# Designing a nanobody against an Antarcticibacterium restriction-modification protein

A tyrosine on a helix, surrounded by aspartates and glutamates, marks this binding site. The target is a protein from Antarcticibacterium containing a type I restriction-modification subunit M N-terminal domain, and the binder is a 124-residue nanobody. Every structure and binding verdict here comes from computation rather than experiment.

Target sequence: MAKADIDFEKELWDAANELRGAVSENNYKNYILPLVFVKHLSERYEVVREELKEQLNDPQSDYYTTDTEEINYVLEDRDEYRSRNTFKIPETASWQYLKDNAEQDDIKVKVDDAFDVIQELLTGYNPSW

Starting nanobody: QVQLQESGGGLVQAGGSLRLSCTVSGRLSSDDNLGWFRQAAGKGREFVAAMKWSSGRAYHTDSVKGRFTISKDSAKNTMYLQMNSLKPEDTAVYYCAHKKPFATFKTEGKYINWGQGTQVTVSS

This is the structural model for those sequences.
């Protein structure tokens, strides 16, 4: 793997533990791999977003600007993430959102909704521009 | 080399509408930005709206938001500015312009290619 020495089984287990209120033992296999995938996509999104912020703040970059609206329009542009082999992840499909809501009664619904969003991103369906 | 030509300007009564066109000669790619600027008599050129050519994703300055809409027809290689609810203060020469990348779309000095301009006059 690109992260060398990462124990994939530990990543699966850690993800399940962080969202233990959302995953029953009977559904463990059905949720663990998709949850690890959501976590991975969220982390890649954040890395690319920070790289974009660095470019926007670098006077030597073609992206350089101090205009807050221009900054936001770049950071919200789905094409900037797709061209860097990732996706712009909506807040409600992000790993942090799922972690923050892990204790809620509806966490399983939130997890299922996040999976649906991720699947739509992977198939190229994008209802907003 | 990208070349731009505006059309559609004219005289219109306040409250009326016009649609400006910017026909592009040359090839546009995924990160090309097309913008509309305007210059009133005795004033500097100011930003009106911009669009990322590939997606049509747009930004409109606050003074025209809700009244002006930028759009495109990819088959005709043409950008439009639909101008509704026109006011006398919208009177200006309107220019289309081209640059890369989309990120700095408000800054006049970053645009490389410009059209000749088209006059819009809004009478009271």
């Amino acid at each position: 793997m690109a992260k060398a020495d990462i124990d994939f089984e530990k990543e699966l287990w850690d993800a399940a533990n962080e969202l233990r209120g959302a995953v029953s033992e009977n559904n463990y296999k059905n949720y663990i791999l998709p949850l690890v995938f959501v976590k991975h996509l969220s982390e890649r999104y954040e890395v690319v977003r920070e790289e974009l912020k660095e470019q926007l703040n670098d006077p030597q970059s073609d992206y350089y600007t101090t205009d807050t609206e221009e900054i936001n329009y770049v950071l919200e542009d789905r094409d900037e993430y797709r061209s860097r082999n990732t996706f712009k992840i909506p807040e409600t499909a992000s790993w942090q959102y799922l972690k923050d809501n892990a204790e809620q009664d509806d966490i399983k619904v939130k997890v299922d909704d996040a999976f649906d969003v991720i699947q739509e991103l992977l198939t190229g369906y994008n209802p907003s521009w | 080399q990208v070349q731009l030509q505006e059309s559609g300007g004219g005289l219109v009564q306040a409250g009326g509408s016009l649609r400006l066109s910017c026909t592009v000669s040359g090839r546009l790619s995924s990160d090309d930005n097309l913008g509309w600027f305007r210059q009133a008599a005795g004033k500097g050129r100011e930003f009106v709206a911009a669009m990322k050519w590939s997606s049509g994703r747009a930004y409109h300055t606050d003074s025209v938001k809700g009244r002006f809409t930028i759009s495109k027809d990819s088959a005709k290689n043409t950008m439009y500015l639909q101008m509704n609810s026109l006011k006398p203060e919208d009177t200006a020469v309107y220019y289309c312009a081209h640059k890369k990348p989309f990120a700095t779309f408000k800054t006049e000095g970053k645009y490389i290619n410009w059209g000749q301009g088209t006059q819009v006059t809004v009478s009271s």

Numbering runs sequentially along each chain, not by an antibody scheme. All mutations are in the binder, and each is made on the best design so far and compared with it.

## 1. Lys106 to His

Lys106 in CDR3 forms salt bridges with the target's Asp67 and Glu69, and leans against its Glu70 with a backbone hydrogen bond. Against the target, histidine makes for a worse predicted binder. Its placement is too uncertain to assign contacts, but a shorter, mostly neutral side chain probably pairs less well with these acids. Lysine stays.

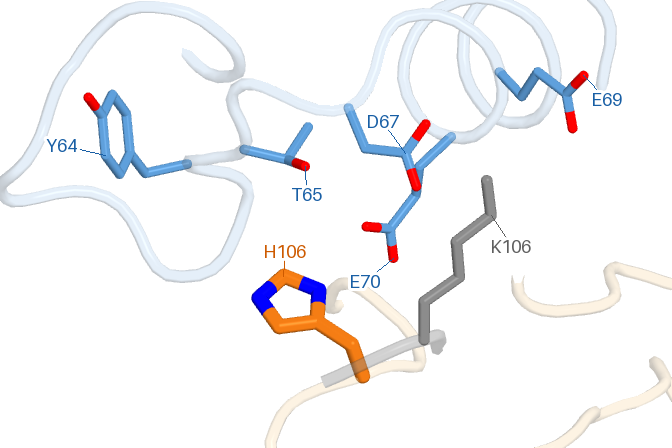
Lys106 to His near the target's Asp67, Glu69 and Glu70, with the old side chain gray, the new one orange and target residues blue. Dashes in these pictures mark polar contacts in a single prediction; the text goes by what most predictions agree on, which may be fewer bonds.

## 2. Lys52 to Arg

Lys52 in CDR2 makes salt bridges to the target's Asp77 and Asp79. The verdict on the arginine mutant is beneficial for predicted binding.

Arg52 keeps those bridges, settles against both aspartates and adds a bridge to the target's Glu80. Its broad guanidinium group probably spans the acidic cluster better than lysine's amine. Elsewhere, the binder's Ser54 gains a hydrogen bond to Asp79, and its Thr104 meets the target's Tyr63. The mutation is carried forward.

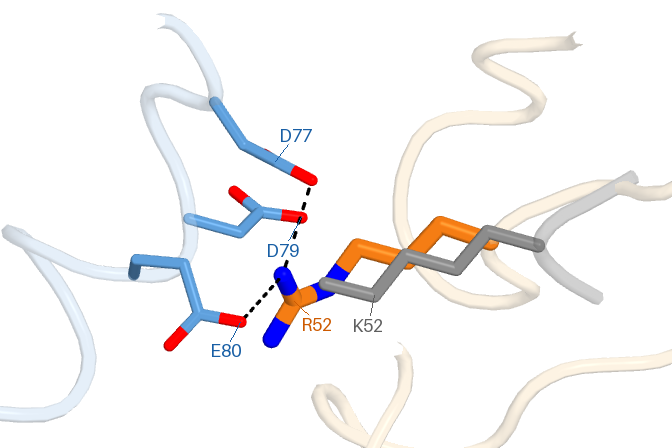
Lys52 to Arg beside the target's Asp77, Asp79 and Glu80.

## 3. Ser30 to Ile

Ser30 in CDR1 only grazes the target's Asp79. Isoleucine here improves predicted affinity. It rests against the target's Asp79, Arg82 and Ser83, suggesting that a larger nonpolar group covers surface that serine leaves open. Ile30 joins Arg52 in the best design so far.

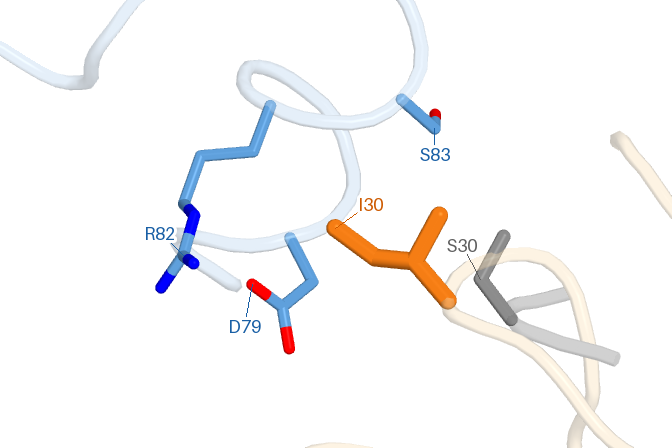
Ser30 to Ile beside the target's Asp79, Arg82 and Ser83.

## 4. Arg57 to Pro

Consider Arg57 in CDR2, which lies against the target's Tyr73 and Asp77 and hydrogen-bonds to Tyr73 through both backbone and side chain. Proline badly hurts predicted binding. Only a faint touch on Asp77 remains. Proline lacks arginine's reach, charge and backbone NH, and may also distort the loop. Arginine stays.

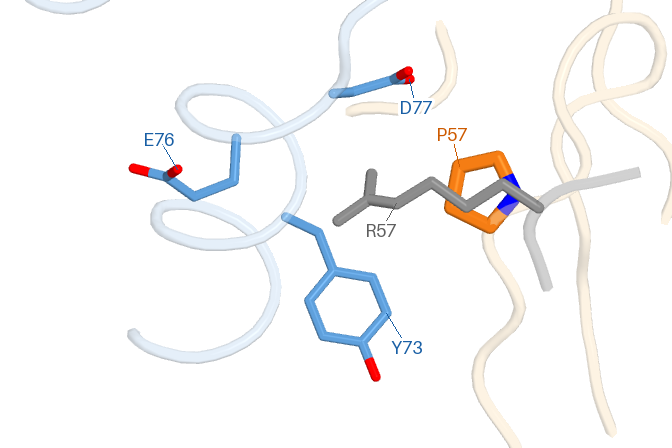
Arg57 to Pro near the target's Tyr73, Glu76 and Asp77.

## 5. Phe105 to Leu

Phe105 in CDR3 sits against the target's Glu70 and Tyr73, with a backbone hydrogen bond to Glu70. Leucine makes for a far worse binder in the prediction.

The hydrogen bond and Tyr73 contact survive, but the packing against Glu70 goes. The binder's Pro101, Phe102 and Ala103 gain contacts, while its Ala58 loses a hydrogen bond to Tyr73 and its Thr104 leaves the target's Tyr63. The flat phenyl ring may hold this region in a way leucine cannot. Phenylalanine stays.

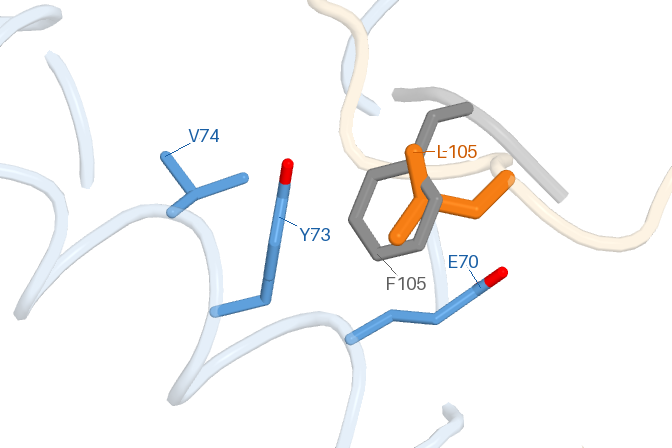
Phe105 to Leu beside the target's Glu70, Tyr73 and Val74.

## 6. Lys106 to Asn

In the best design so far, Lys106 bridges to the target's Asp67 and retains its packing and backbone hydrogen bond with Glu70. The computed verdict on asparagine is strongly detrimental. Asn106 merely brushes those acids, so polarity alone seems a poor substitute for length and charge. The mutation is dropped.

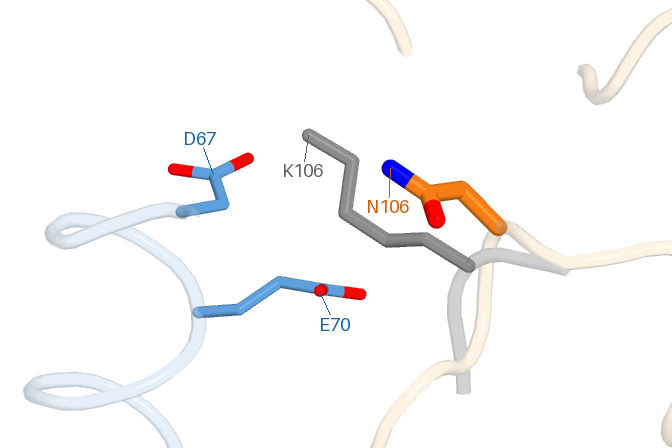
Lys106 to Asn near the target's Asp67 and Glu70.

## 7. Ile30 to Glu

Ile30 covers the target's Asp79, Arg82 and Ser83. Glutamate in its place weakens predicted affinity. Although it could in principle pair with Arg82, it makes no lasting contact. Repulsion from Asp79 and the loss of nonpolar surface are plausible causes. Isoleucine stays.

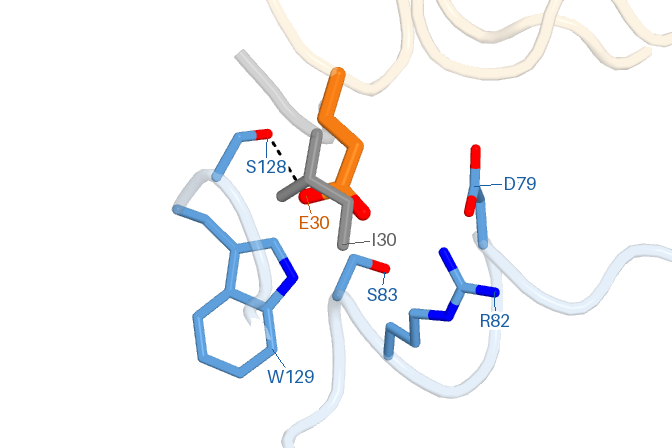
Ile30 to Glu with the target's Asp79, Arg82 and Ser83.

## 8. Lys110 to Arg

Next is Lys110 in CDR3, which rests on the target's Asp62 and hydrogen-bonds to its backbone. Arginine leaves predicted binding about the same. It keeps these contacts and adds a hydrogen bond to the backbone of the target's Tyr64, while the binder's Phe105 reaches the target's Val74. The extra contacts bring no clear gain, and lysine is retained.

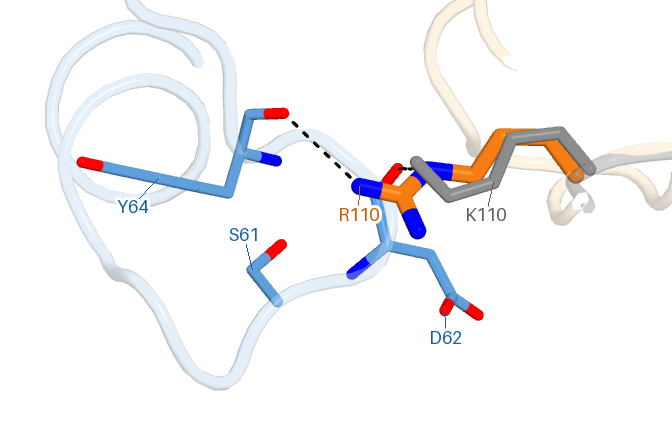
Lys110 to Arg beside the target's Ser61, Asp62 and Tyr64.

## 9. Phe105 to Tyr

Phe105 presents its ring to the target's Glu70 and Tyr73. Tyrosine makes for a worse predicted binder. The packing and backbone hydrogen bond persist, so the contacts do not explain the loss. Perhaps the added hydroxyl is awkward to accommodate. Phenylalanine stays.

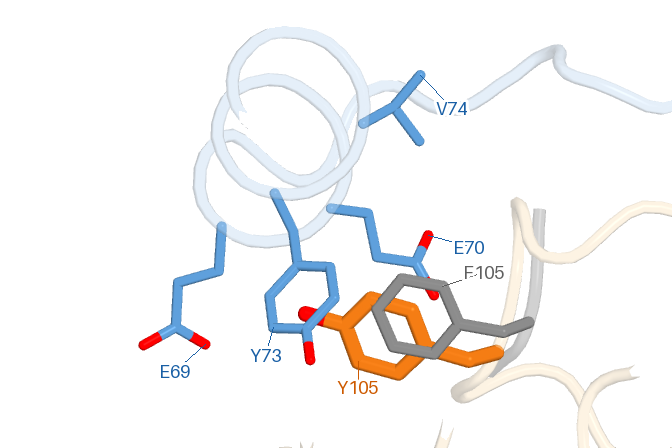
Phe105 to Tyr among the target's Glu69, Glu70, Tyr73 and Val74.

## 10. Asp31 to Asn

Asp31 in CDR1 lightly touches the target's Ser83. The asparagine mutant is judged inconsequential for predicted binding. Its contact is equally faint, suggesting that this charge lies too far toward the rim to matter much. The mutation is not adopted.

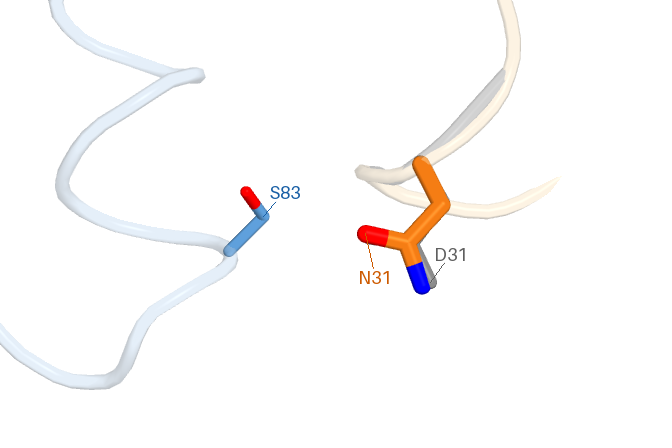
Asp31 to Asn near the target's Ser83.

## 11. Lys106 to Val

Lys106 engages the target's Asp67 and Glu70. Valine sharply weakens predicted affinity. It still leans on Glu70, but the salt bridge and backbone hydrogen bond disappear. The binder's Ala58 also loses its hydrogen bond to the target's Tyr73, while Lys110 gains a bridge to the target's Asp62. Packing alone apparently cannot replace the charge, so lysine stays.

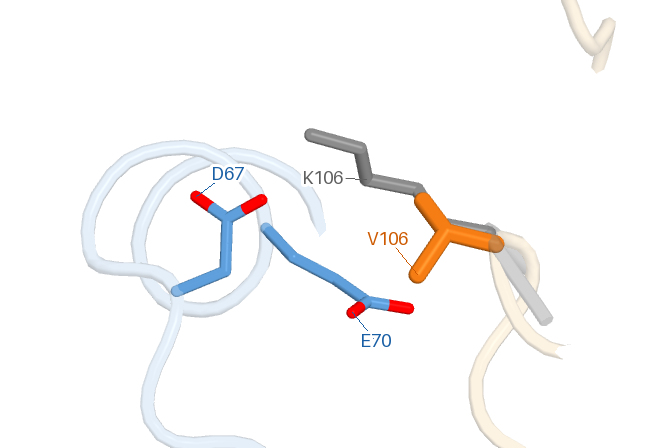
Lys106 to Val near the target's Asp67 and Glu70.

## 12. Ala103 to Leu

Turn to Ala103 in CDR3, which nestles against the target's Asp62. Leucine greatly hurts predicted binding. It leaves Asp62 and meets the target's Tyr63, Val74 and Glu80 instead. These new contacts do not account for the loss, though the extra bulk may push the loop out of a better fit. Alanine stays.

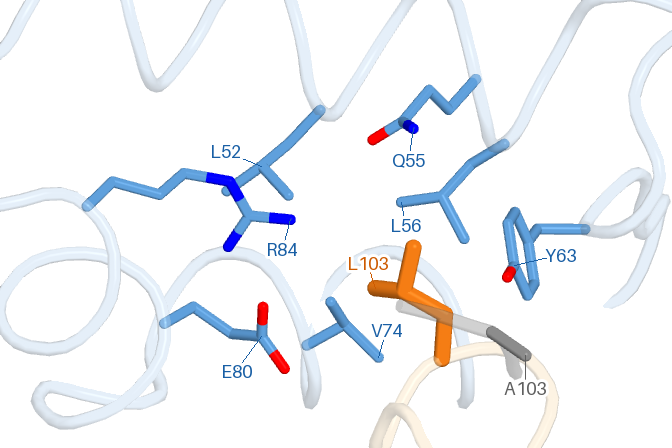
Ala103 to Leu with target residues including Tyr63, Val74 and Glu80.

## 13. Lys106 to Glu

Lys106 holds its positive charge near the target's Asp67 and Glu70. Glutamate makes for a far worse predicted binder. It places a negative charge close to both acids, probably turning attraction into repulsion. The mutation is dropped.

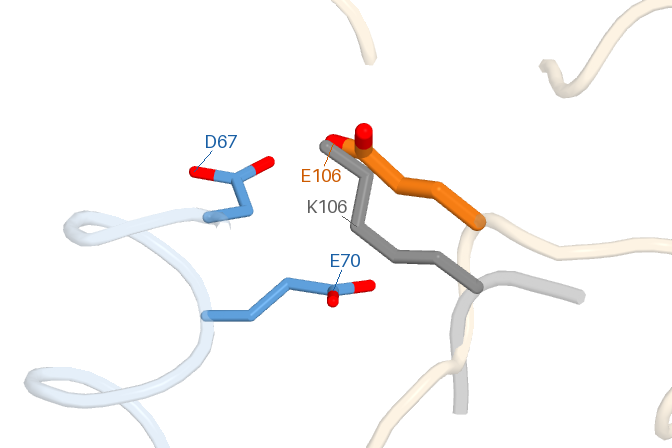
Lys106 to Glu near the target's Asp67 and Glu70.

## 14. Lys100 to Tyr

Lys100 in CDR3 lies against the target's Asp62 in a salt bridge. The computed verdict on tyrosine is detrimental. Tyr100 finds no stable partner, and the binder's Ile30 loses the target's Ser83, although Arg52 regains a bridge to Asp79. Losing the charge pair with Asp62 is the likely cost. Lysine stays.

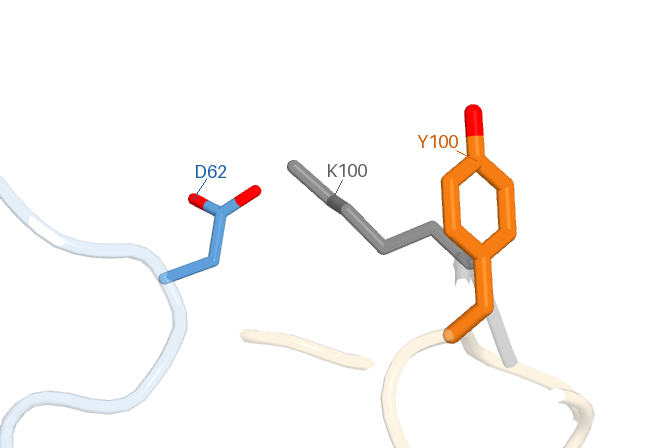
Lys100 to Tyr near the target's Asp62.

## 15. Ala58 to Val

Ala58 in CDR2 hydrogen-bonds through its backbone to the target's Tyr73. Valine weakens predicted affinity. The bond gives way to a glancing contact, perhaps because the branched side chain shifts the backbone. Alanine stays.

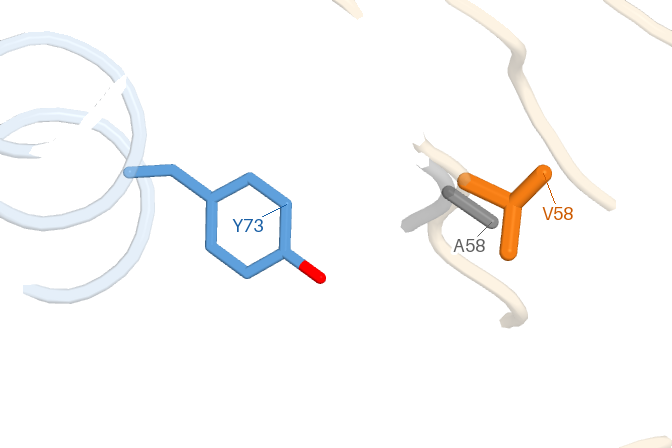
Ala58 to Val beside the target's Tyr73.

## What the target wants

The best design overall carries Lys52 to Arg and Ser30 to Ile. It is predicted to bind far better than the starting nanobody, with moderate confidence in the modelled interface.

Final nanobody: QVQLQESGGGLVQAGGSLRLSCTVSGRLSIDDNLGWFRQAAGKGREFVAAMRWSSGRAYHTDSVKGRFTISKDSAKNTMYLQMNSLKPEDTAVYYCAHKKPFATFKTEGKYINWGQGTQVTVSS

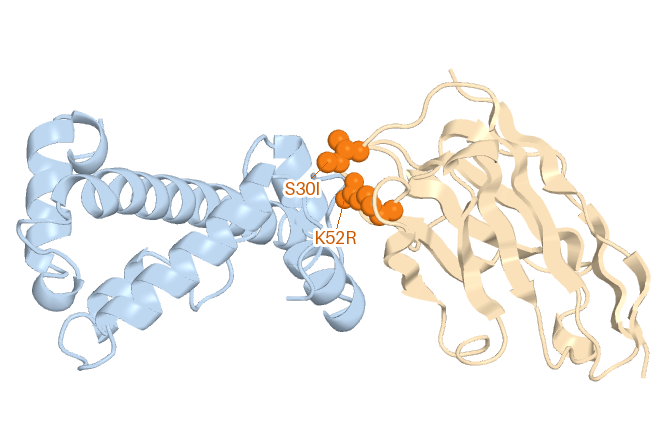
The final complex, with the target pale blue, the binder pale orange and side chains that differ from the start as orange spheres.

The predictions favor long, positive side chains facing the target's acids: Arg52 at the Asp77, Asp79 and Glu80 cluster, Lys106 at Asp67 and Glu70, and Lys100 at Asp62. Lysine and arginine serve about equally at binder position 110.

Around the target's Tyr73, they favor the binder's Arg57, a small Ala58 and the plain aromatic ring of Phe105. The binder's Tyr59 also contacts this spot but is untested. Nonpolar Ile30 suits the surface formed by the target's Asp79, Arg82 and Ser83.

On the binder, the predictions argue against acids at 30 or 106, losing the positive charge at 100 or 106, proline at 57, leucine or tyrosine at 105, and extra bulk at 58 or 103, even where it creates new contacts.